The target is an SgcJ/EcaC family oxidoreductase from Hyphomicrobiales.

Target sequence: MPGDKHKTDEMAIRRLDEEWGKAATAKDLEAVVSFYAPDGSLVWPGAPASHGTQHIRASWKEMMDTTPGLNLRFTPERIVISDDASLASDFGKVEFGHEVKGKPVMDIAKYVVVWRKEKGSWKVLYDSYNVNS

Starting minibinder sequence: SIRRLERRLERLRELFYDNELSDEELERMLRILARLKDELEDEGAPAMVILQVDFLRRDVRFELEDRRAERSGGKPSTGASERKAEYRASR

Predicted structure:
């Protein structure tokens, strides 16, 4: 018997992270965009924040179009769910595979994602990626 | 070095987002950004650092696309002006 009142929601978010990485690796643009709330925001380094579906799609499209060997895996390290399960923070590692001059390279970075529960489904409200300085 | 190239990229971002560049200046910026991307790749920069160049290249291309649409009687559709506004508001 589970003793954690948020265990089901935590497992759902872990599953979504796995599905999201697979969709990104497959360069499935509409699948990736579908993880975001319509009013979600994407905040990646060095670019203005992308607010809303149109701008989020454009950012993911650029990444997919310009990244040979794209391979993304998200590994949650800590998921914190609000008491009423309306919001969740999701902090973890991103493994970002790409190719440089035809050679595979794997970058390690951190992410923070804020999820909002909408009609029983978790959607991304904020998506941030941090590169080591 | 990667840090030097990143500082140059930041200057190009400021130039694009804070100014009204001509079509010719925008086309030149695209060529400069292509070269900067090659230099970052040669230095082994992380993918997301290299991607910052591609995001700026996209926004420059979108600005040119929106200008073309406006000259033909259409309306801008790429969101370029919204991204410029977001940059200016956040600096």
């Amino acid at each position: 018997m589970p003793g954690d009142k948020h265990k089901t929601d935590e497992m759902a978010i872990r599953r979504l992270d796995e599905e999201w990485g697979k969709a990104a690796t497959a360069k499935d643009l509409e699948a990736v965009v579908s993880f975001y709330a319509p009013d979600g925001s994407l905040v990646w380094p060095g670019a203005p924040a992308s607010h809303g579906t149109q701008h989020i799609r454009a950012s993911w499209k650029e990444m997919m179009d310009t990244t040979p060997g794209l391979n993304l895996r998200f590994t949650p390290e800590r998921i914190v769910i609000s008491d009423d399960a309306s919001l969740a923070s999701d902090f973890g590692k991103v493994e970002f595979g790409h190719e440089v001059k035809g050679k595979p390279v794997m970058d390690i970075a951190k992410y923070v994602v804020v999820w909002r529960k909408e009609k029983g489904s978790w959607k991304v409200l904020y998506d941030s990626y941090n590169v080591n300085s | 070095s990667i840090r030097r190239l990143e500082r140059r990229l930041e200057r190009l971002r400021e130039l694009f987002y804070d100014n009204e560049l001509s079509d010719e200046e925008l086309e030149r910026m695209l060529r400069i950004l292509a070269r900067l991307k090659d230099e970052l790749e040669d230095e082994g920069a992380p993918a997301m650092v290299i991607l910052q160049v591609d995001f700026l290249r996209r926004d420059v291309r979108f600005e040119l696309e929106d200008r073309r649409a406006e000259r033909s009687g259409g309306k801008p559709s790429t969101g370029a002006s919204e991204r410029k506004a977001e940059y200016r508001a956040s600096r």

All structures and binding effects described here come from computation, not measurement.

The first candidate makes the swaps Q52V and S77Q in the starting design, which serves as the reference until bettered. Binder Q52 rests against target P45 and G46, and the S77 backbone hydrogen-bonds to target Q54. The pair is likely a setback. V52 reaches only G46, Q77 has no stable contact, and binder R83 disengages. Valine may be too short, although its effect is not isolated.

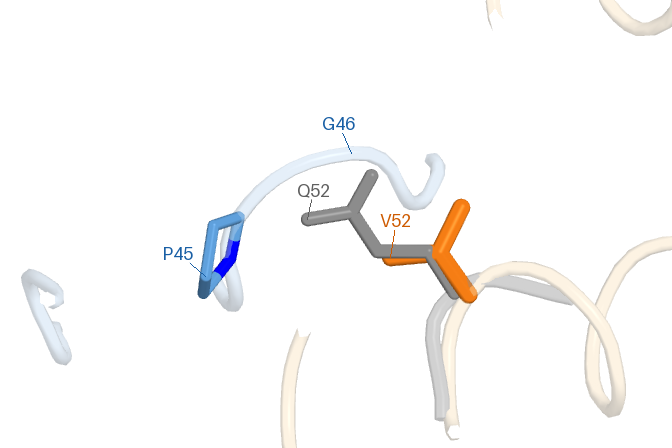
Q52V beside target P45 and G46, with the old side chain gray, the new one orange and target residues blue. Only one of the repeated predictions is pictured each time, with dashes for its possible hydrogen bonds; the description keeps to bonds found in a majority of the models.

R13V and M48F alter an arginine that hydrogen-bonds to the target G46 backbone and a methionine lying among target W44, P45, Y129 and V131. The predicted direction of binding is downward. V13 leaves the interface, while F48 trades V131 for target F96 and A109. The missing bond or the rigid ring could be responsible.

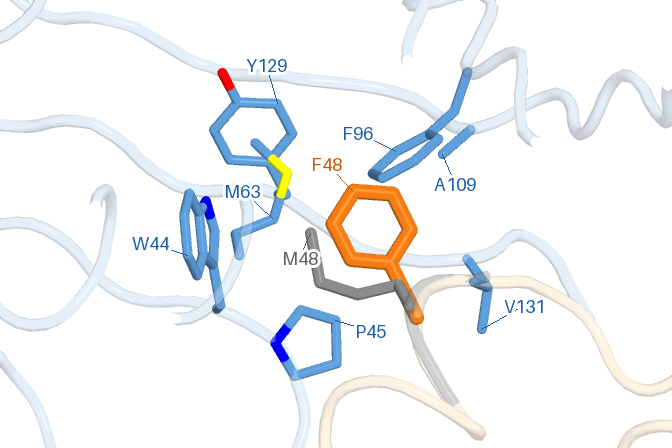
M48F among target W44, P45, M63, F96, A109, Y129 and V131.

E41L changes a residue grazing target V100, and Q52D replaces the glutamine on target P45 and G46. Together they greatly weaken predicted affinity. L41 remains marginal and D52 loses P45. A carboxylate probably sits poorly beside this loop's backbone carbonyls.

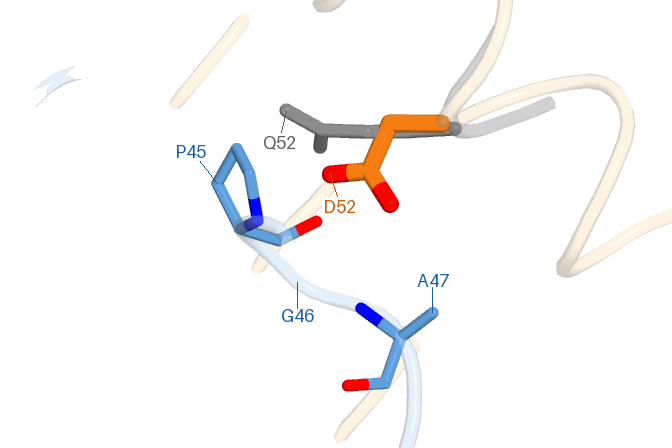
Q52D beside target P45, G46 and A47.

R13Y is paired with F55S, replacing the arginine bonded to target G46 and the ring covering target W44, A47, S59 and E62. With both in place, the target is expected to be engaged far less well than by the reference. Y13 lies along target G46 to P48 without the bond, and S55 merely brushes E62. Losing the ring's buried surface is a plausible cost.

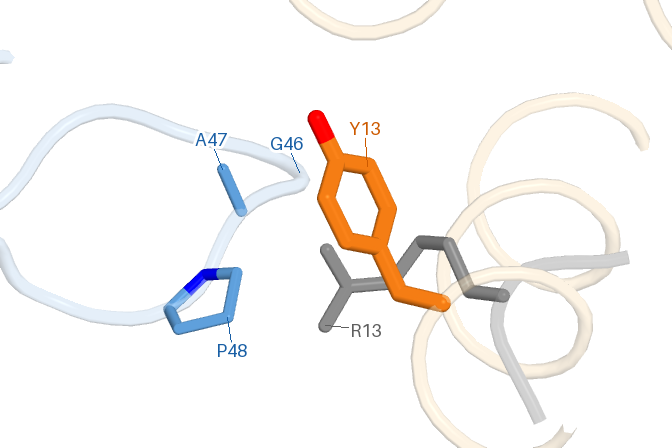
R13Y beside target G46, A47 and P48.

A45K and A47T enlarge two binder alanines, the first skimming target H98, the second touching target F96 and H98 with its backbone bonded to target D107. This is likely a large setback. T47 adds hydrogen bonds to H98 and D107, while K45 finds no steady partner. The local contacts do not explain the drop, although binder R58 and E86 each lose a bond.

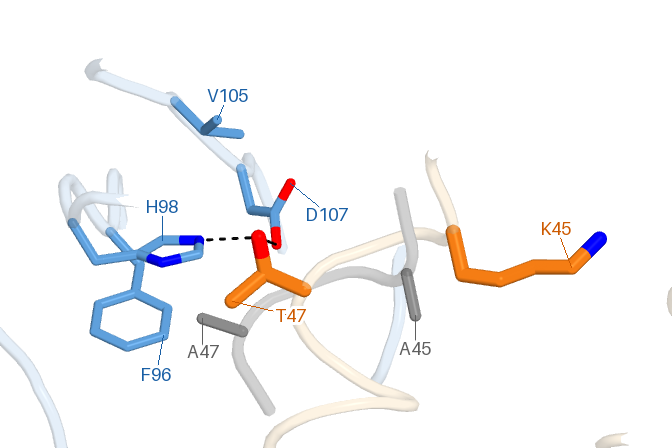
A47T and A45K near target F96, H98, V105 and D107.

R13V returns with E86Y. R13 bonds to target G46, while E86, in helix 4, meets target P48 and A49 and bonds to target H51. Modelled binding moves downward. Both replacements make only glancing contact, suggesting that neither substitutes for the original polar interaction.

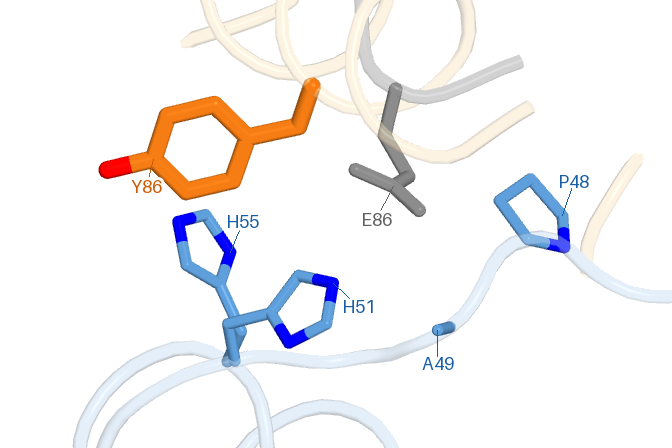
E86Y near target P48, A49, H51 and H55.

R83K and E86I replace residues that both touch target P48 and bond to target H55 and H51, respectively. The swaps weaken computed affinity. K83 and I86 only skim the surface, so helix 4 may depend on those histidine bonds to stay seated.

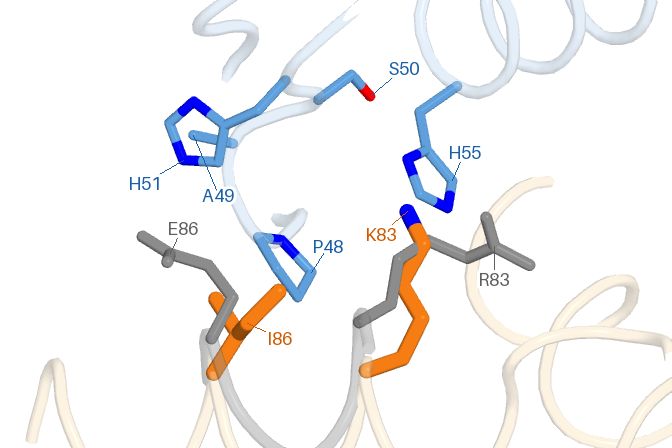
E86I and R83K beside target P48, A49, S50, H51 and H55.

A47I and Q52M change the alanine against target F96 and H98 and the glutamine against target P45 and G46. With them in place, the target is predicted to be engaged about as well as by the reference, which is retained. The original contacts survive and I47 adds packing against target D107. Both sites appear to tolerate these nonpolar side chains.

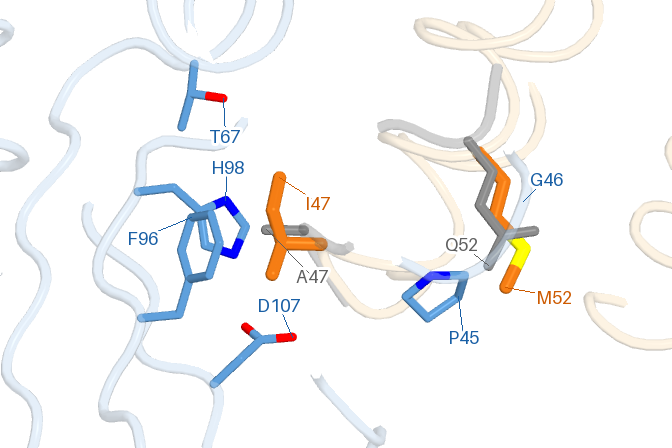
A47I and Q52M with target P45, G46, T67, F96, H98 and D107.

M48F is next combined with R83N. M48 occupies the nonpolar patch around target W44, and R83 contacts target P48 and H55. The combination is likely a step back. F48 keeps the methionine's partners and adds target F96, but N83 loses the H55 bond, probably for lack of reach.

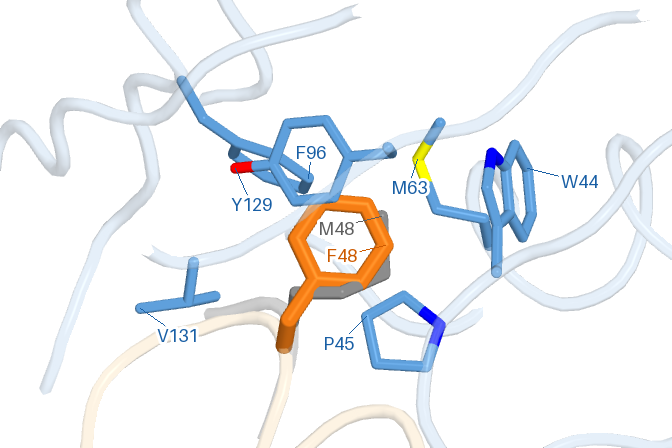
M48F among target W44, P45, M63, F96, Y129 and V131.

K37R and M48L replace a helix 2 lysine that scarcely reaches target T66 and the helix 3 methionine on target W44, P45, Y129 and V131. The predicted direction of binding is sharply upward, and this candidate becomes the reference. R37 hydrogen-bonds to the T66 backbone. L48 nestles against target W44, F96, A109 and V131 and bonds to W44 through its backbone, while binder Q52 gains a bond to the P45 backbone. Compact leucine may seat helix 3 more snugly while arginine adds an anchor, but neither can be credited alone.

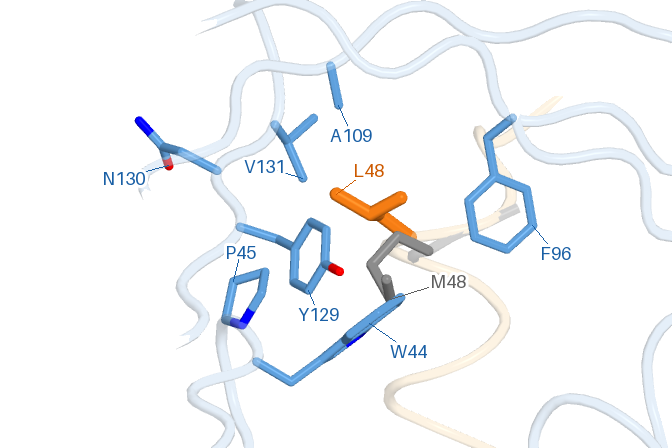
M48L among target W44, P45, F96, A109, Y129, N130 and V131.

On this new reference, R58H and R83H shorten two arginines. R58 bonds to the target A58 backbone and touches target E62, while R83 leans on target H55. The swaps greatly weaken predicted affinity. Binder H58 bonds to E62 instead, H83 shifts to target P48, and binder L48 loses its backbone bond. Histidine may be too short to preserve the arrangement.

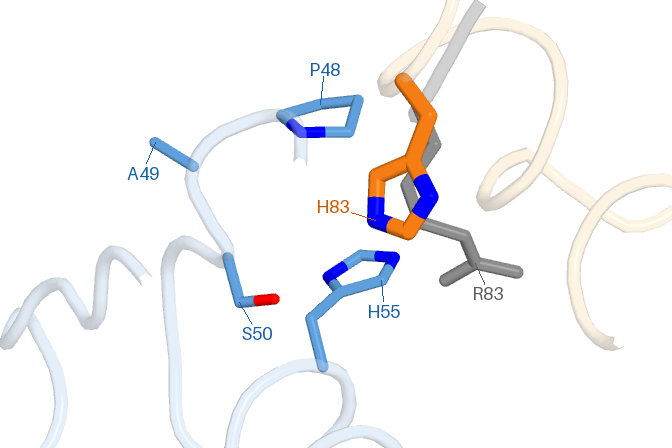
R83H near target P48, A49, S50 and H55.

R13S and Q52F replace side chains bonded to the target backbone at G46 and P45, respectively. With both in place, modelled engagement is far poorer than for the reference. S13 hardly reaches G46, and F52 lies on target G46 and A47 without bonding. Nonpolar packing apparently does not repay the two lost bonds.

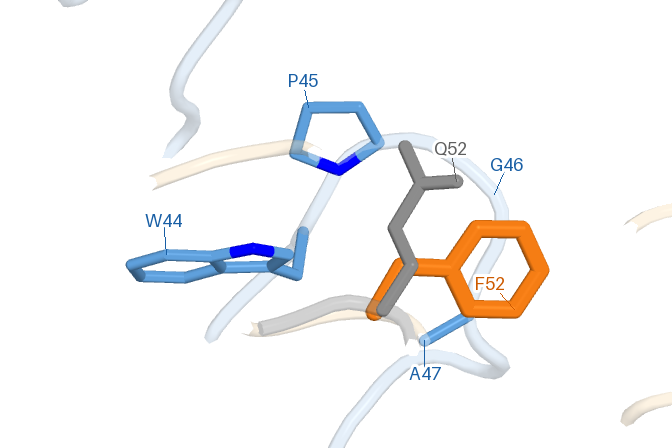
Q52F beside target W44, P45, G46 and A47.

E82S and E86F remove two helix 4 carboxylates, one against target H55 and the other against target P48, A49 and H51. This is likely a major setback. S82 has no lasting contact, and F86 touches only H51, without the former hydrogen bond. The histidine-bearing surface seems to prefer longer polar partners.

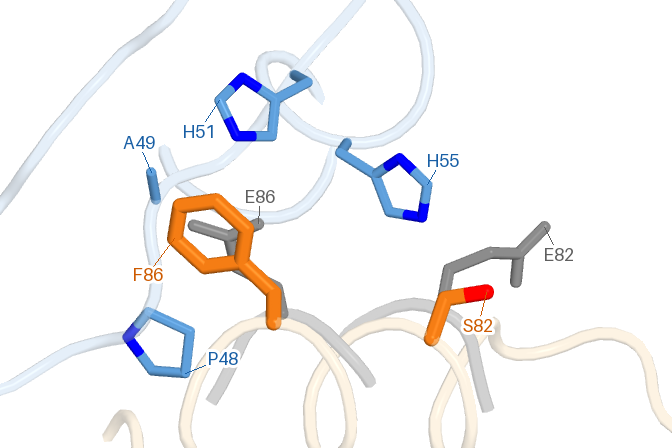
E86F and E82S near target P48, A49, H51 and H55.

R13Q and D54N neutralize residues that hydrogen-bond to target G46 and T66, respectively. Computed binding moves steeply downward. Both bonds persist, so they do not explain the result. Charge may matter, or helix 3 may shift, since binder L48 loses its bond to target W44 and binder L51 leaves target F96.

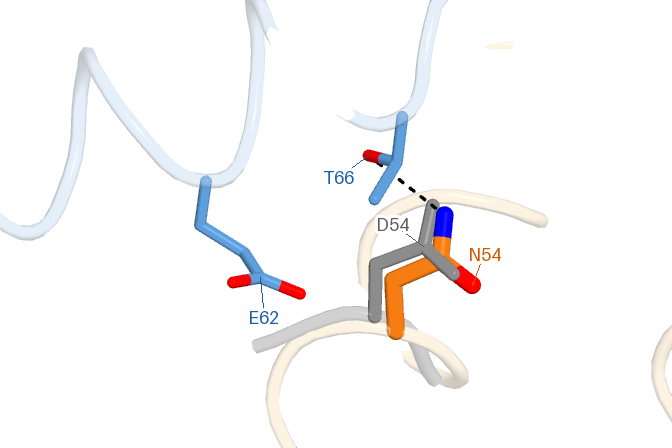
D54N beside target E62 and T66.

A47F enlarges the alanine on target F96 and H98, and R61K changes the arginine salt-bridged to target E62. The pair weakens expected affinity. F47 extends to target M63 and T67, but K61 loses the bridge and binder L48 its backbone bond. These losses may outweigh the extra packing.

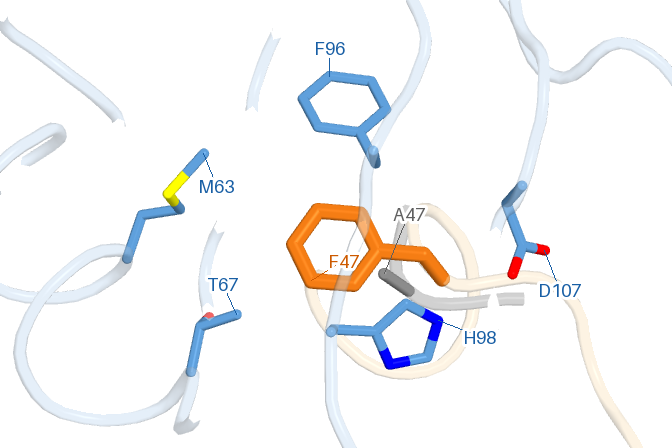
A47F among target M63, T67, F96, H98 and D107.

R13K and D54S revisit the residues bonded to target G46 and T66. With these swaps, the target is predicted to be held less well than by the reference. K13 keeps its bond, whereas S54 touches T66 without one, and binder L48 again loses its backbone bond. Serine may be too short to anchor helix 3 here.

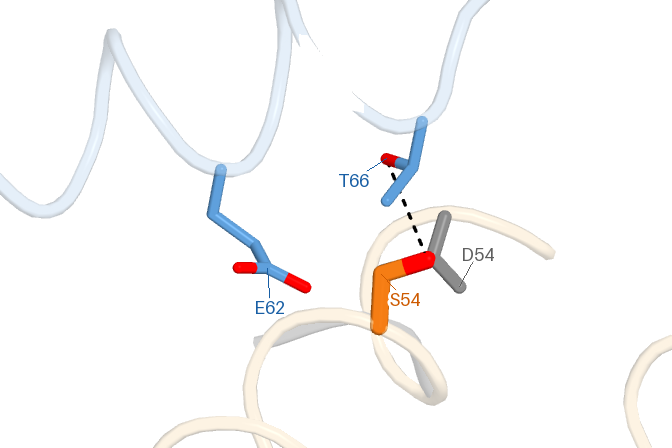
D54S beside target E62 and T66.

R13K is then paired with L51I. R13 bonds to target G46, and L51 sits against target W44, M63 and F96. This is likely an improvement, and both swaps are carried forward. The new residues keep those partners, while binder L48 gains target P45 and binder R83 bonds to the target A49 backbone. Isoleucine's branching may refine the fit. Because R13K also appears in the preceding candidate, the difference between the two lies at positions 51 and 54.

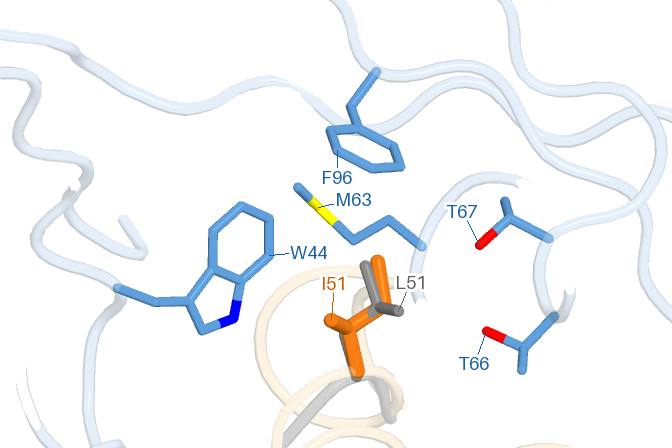
L51I among target W44, M63, T66, T67 and F96.

K13N and R61Y replace the lysine bonded to target G46 and the arginine paired with target E62. They greatly weaken predicted affinity relative to the updated reference. N13 retains the bond, but Y61 has no steady contact, and binder E82 loses its bond to target H55. The missing salt bridge is a plausible contributor, as with R61K.

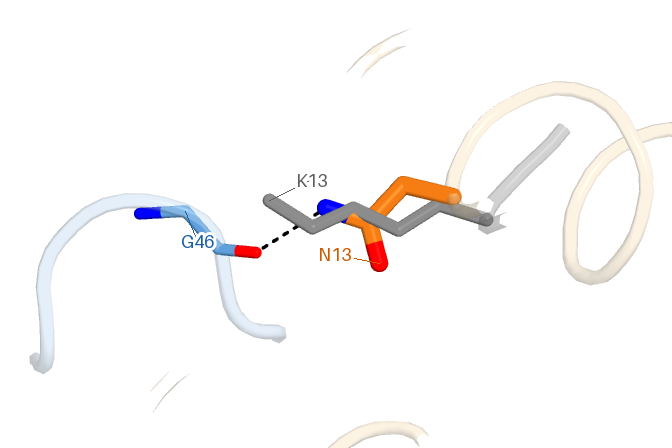
K13N beside target G46.

I51A and D54A trim the isoleucine on target W44, M63 and F96 and the aspartate bonded to target T66. With both alanines in place, expected engagement falls far below that of the reference. A51 no longer reaches F96, and A54 touches target E62 instead of T66. Poorer filling of the nonpolar patch and the lost bond may both contribute.

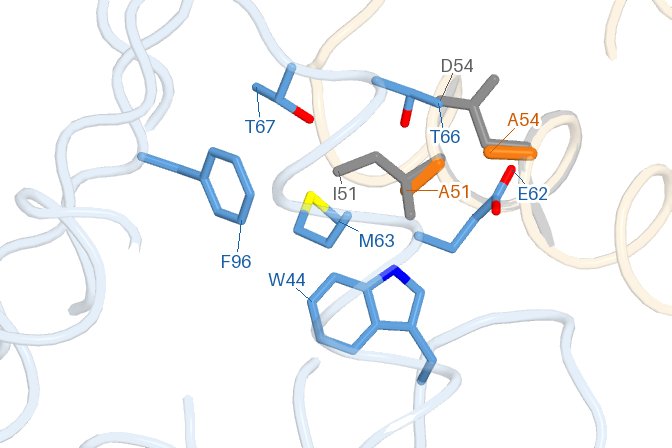
I51A and D54A among target W44, E62, M63, T66, T67 and F96.

The best design overall carries R13K, K37R, M48L and L51I. It is predicted to bind far better than the starting design, and its interface is modelled with confidence.

Final sequence: SIRRLERRLERLKELFYDNELSDEELERMLRILARLRDELEDEGAPALVIIQVDFLRRDVRFELEDRRAERSGGKPSTGASERKAEYRASR

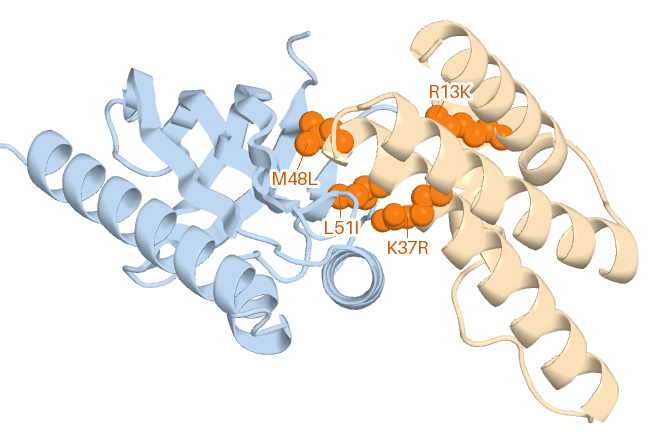
The final complex, with the target pale blue, the binder pale orange and side chains that differ from the start as orange spheres.

Against this target, the predictions favor a binder whose helix 3 covers target W44, M63 and F96 with branched aliphatic side chains at 48 and 51 and a phenylalanine at 55. Around that core, they favor hydrogen-bond donors long enough to reach the target backbone: lysine or arginine at 13 for G46, arginine at 37 for T66, glutamine at 52 for P45 and arginine at 58 for A58. Binder D54 and R61 pair with target T66 and E62, while binder E82, R83 and E86 hold the target stretch from P48 to H55.

The predictions disfavor candidates that shrink binder positions 51, 54 or 55, put phenylalanine at 47, 48 or 52, place valine or aspartate at 52, break the salt bridge at 61, or strip helix 4 of its polar contacts. Because every swap comes with a partner, these single-position preferences remain inferences.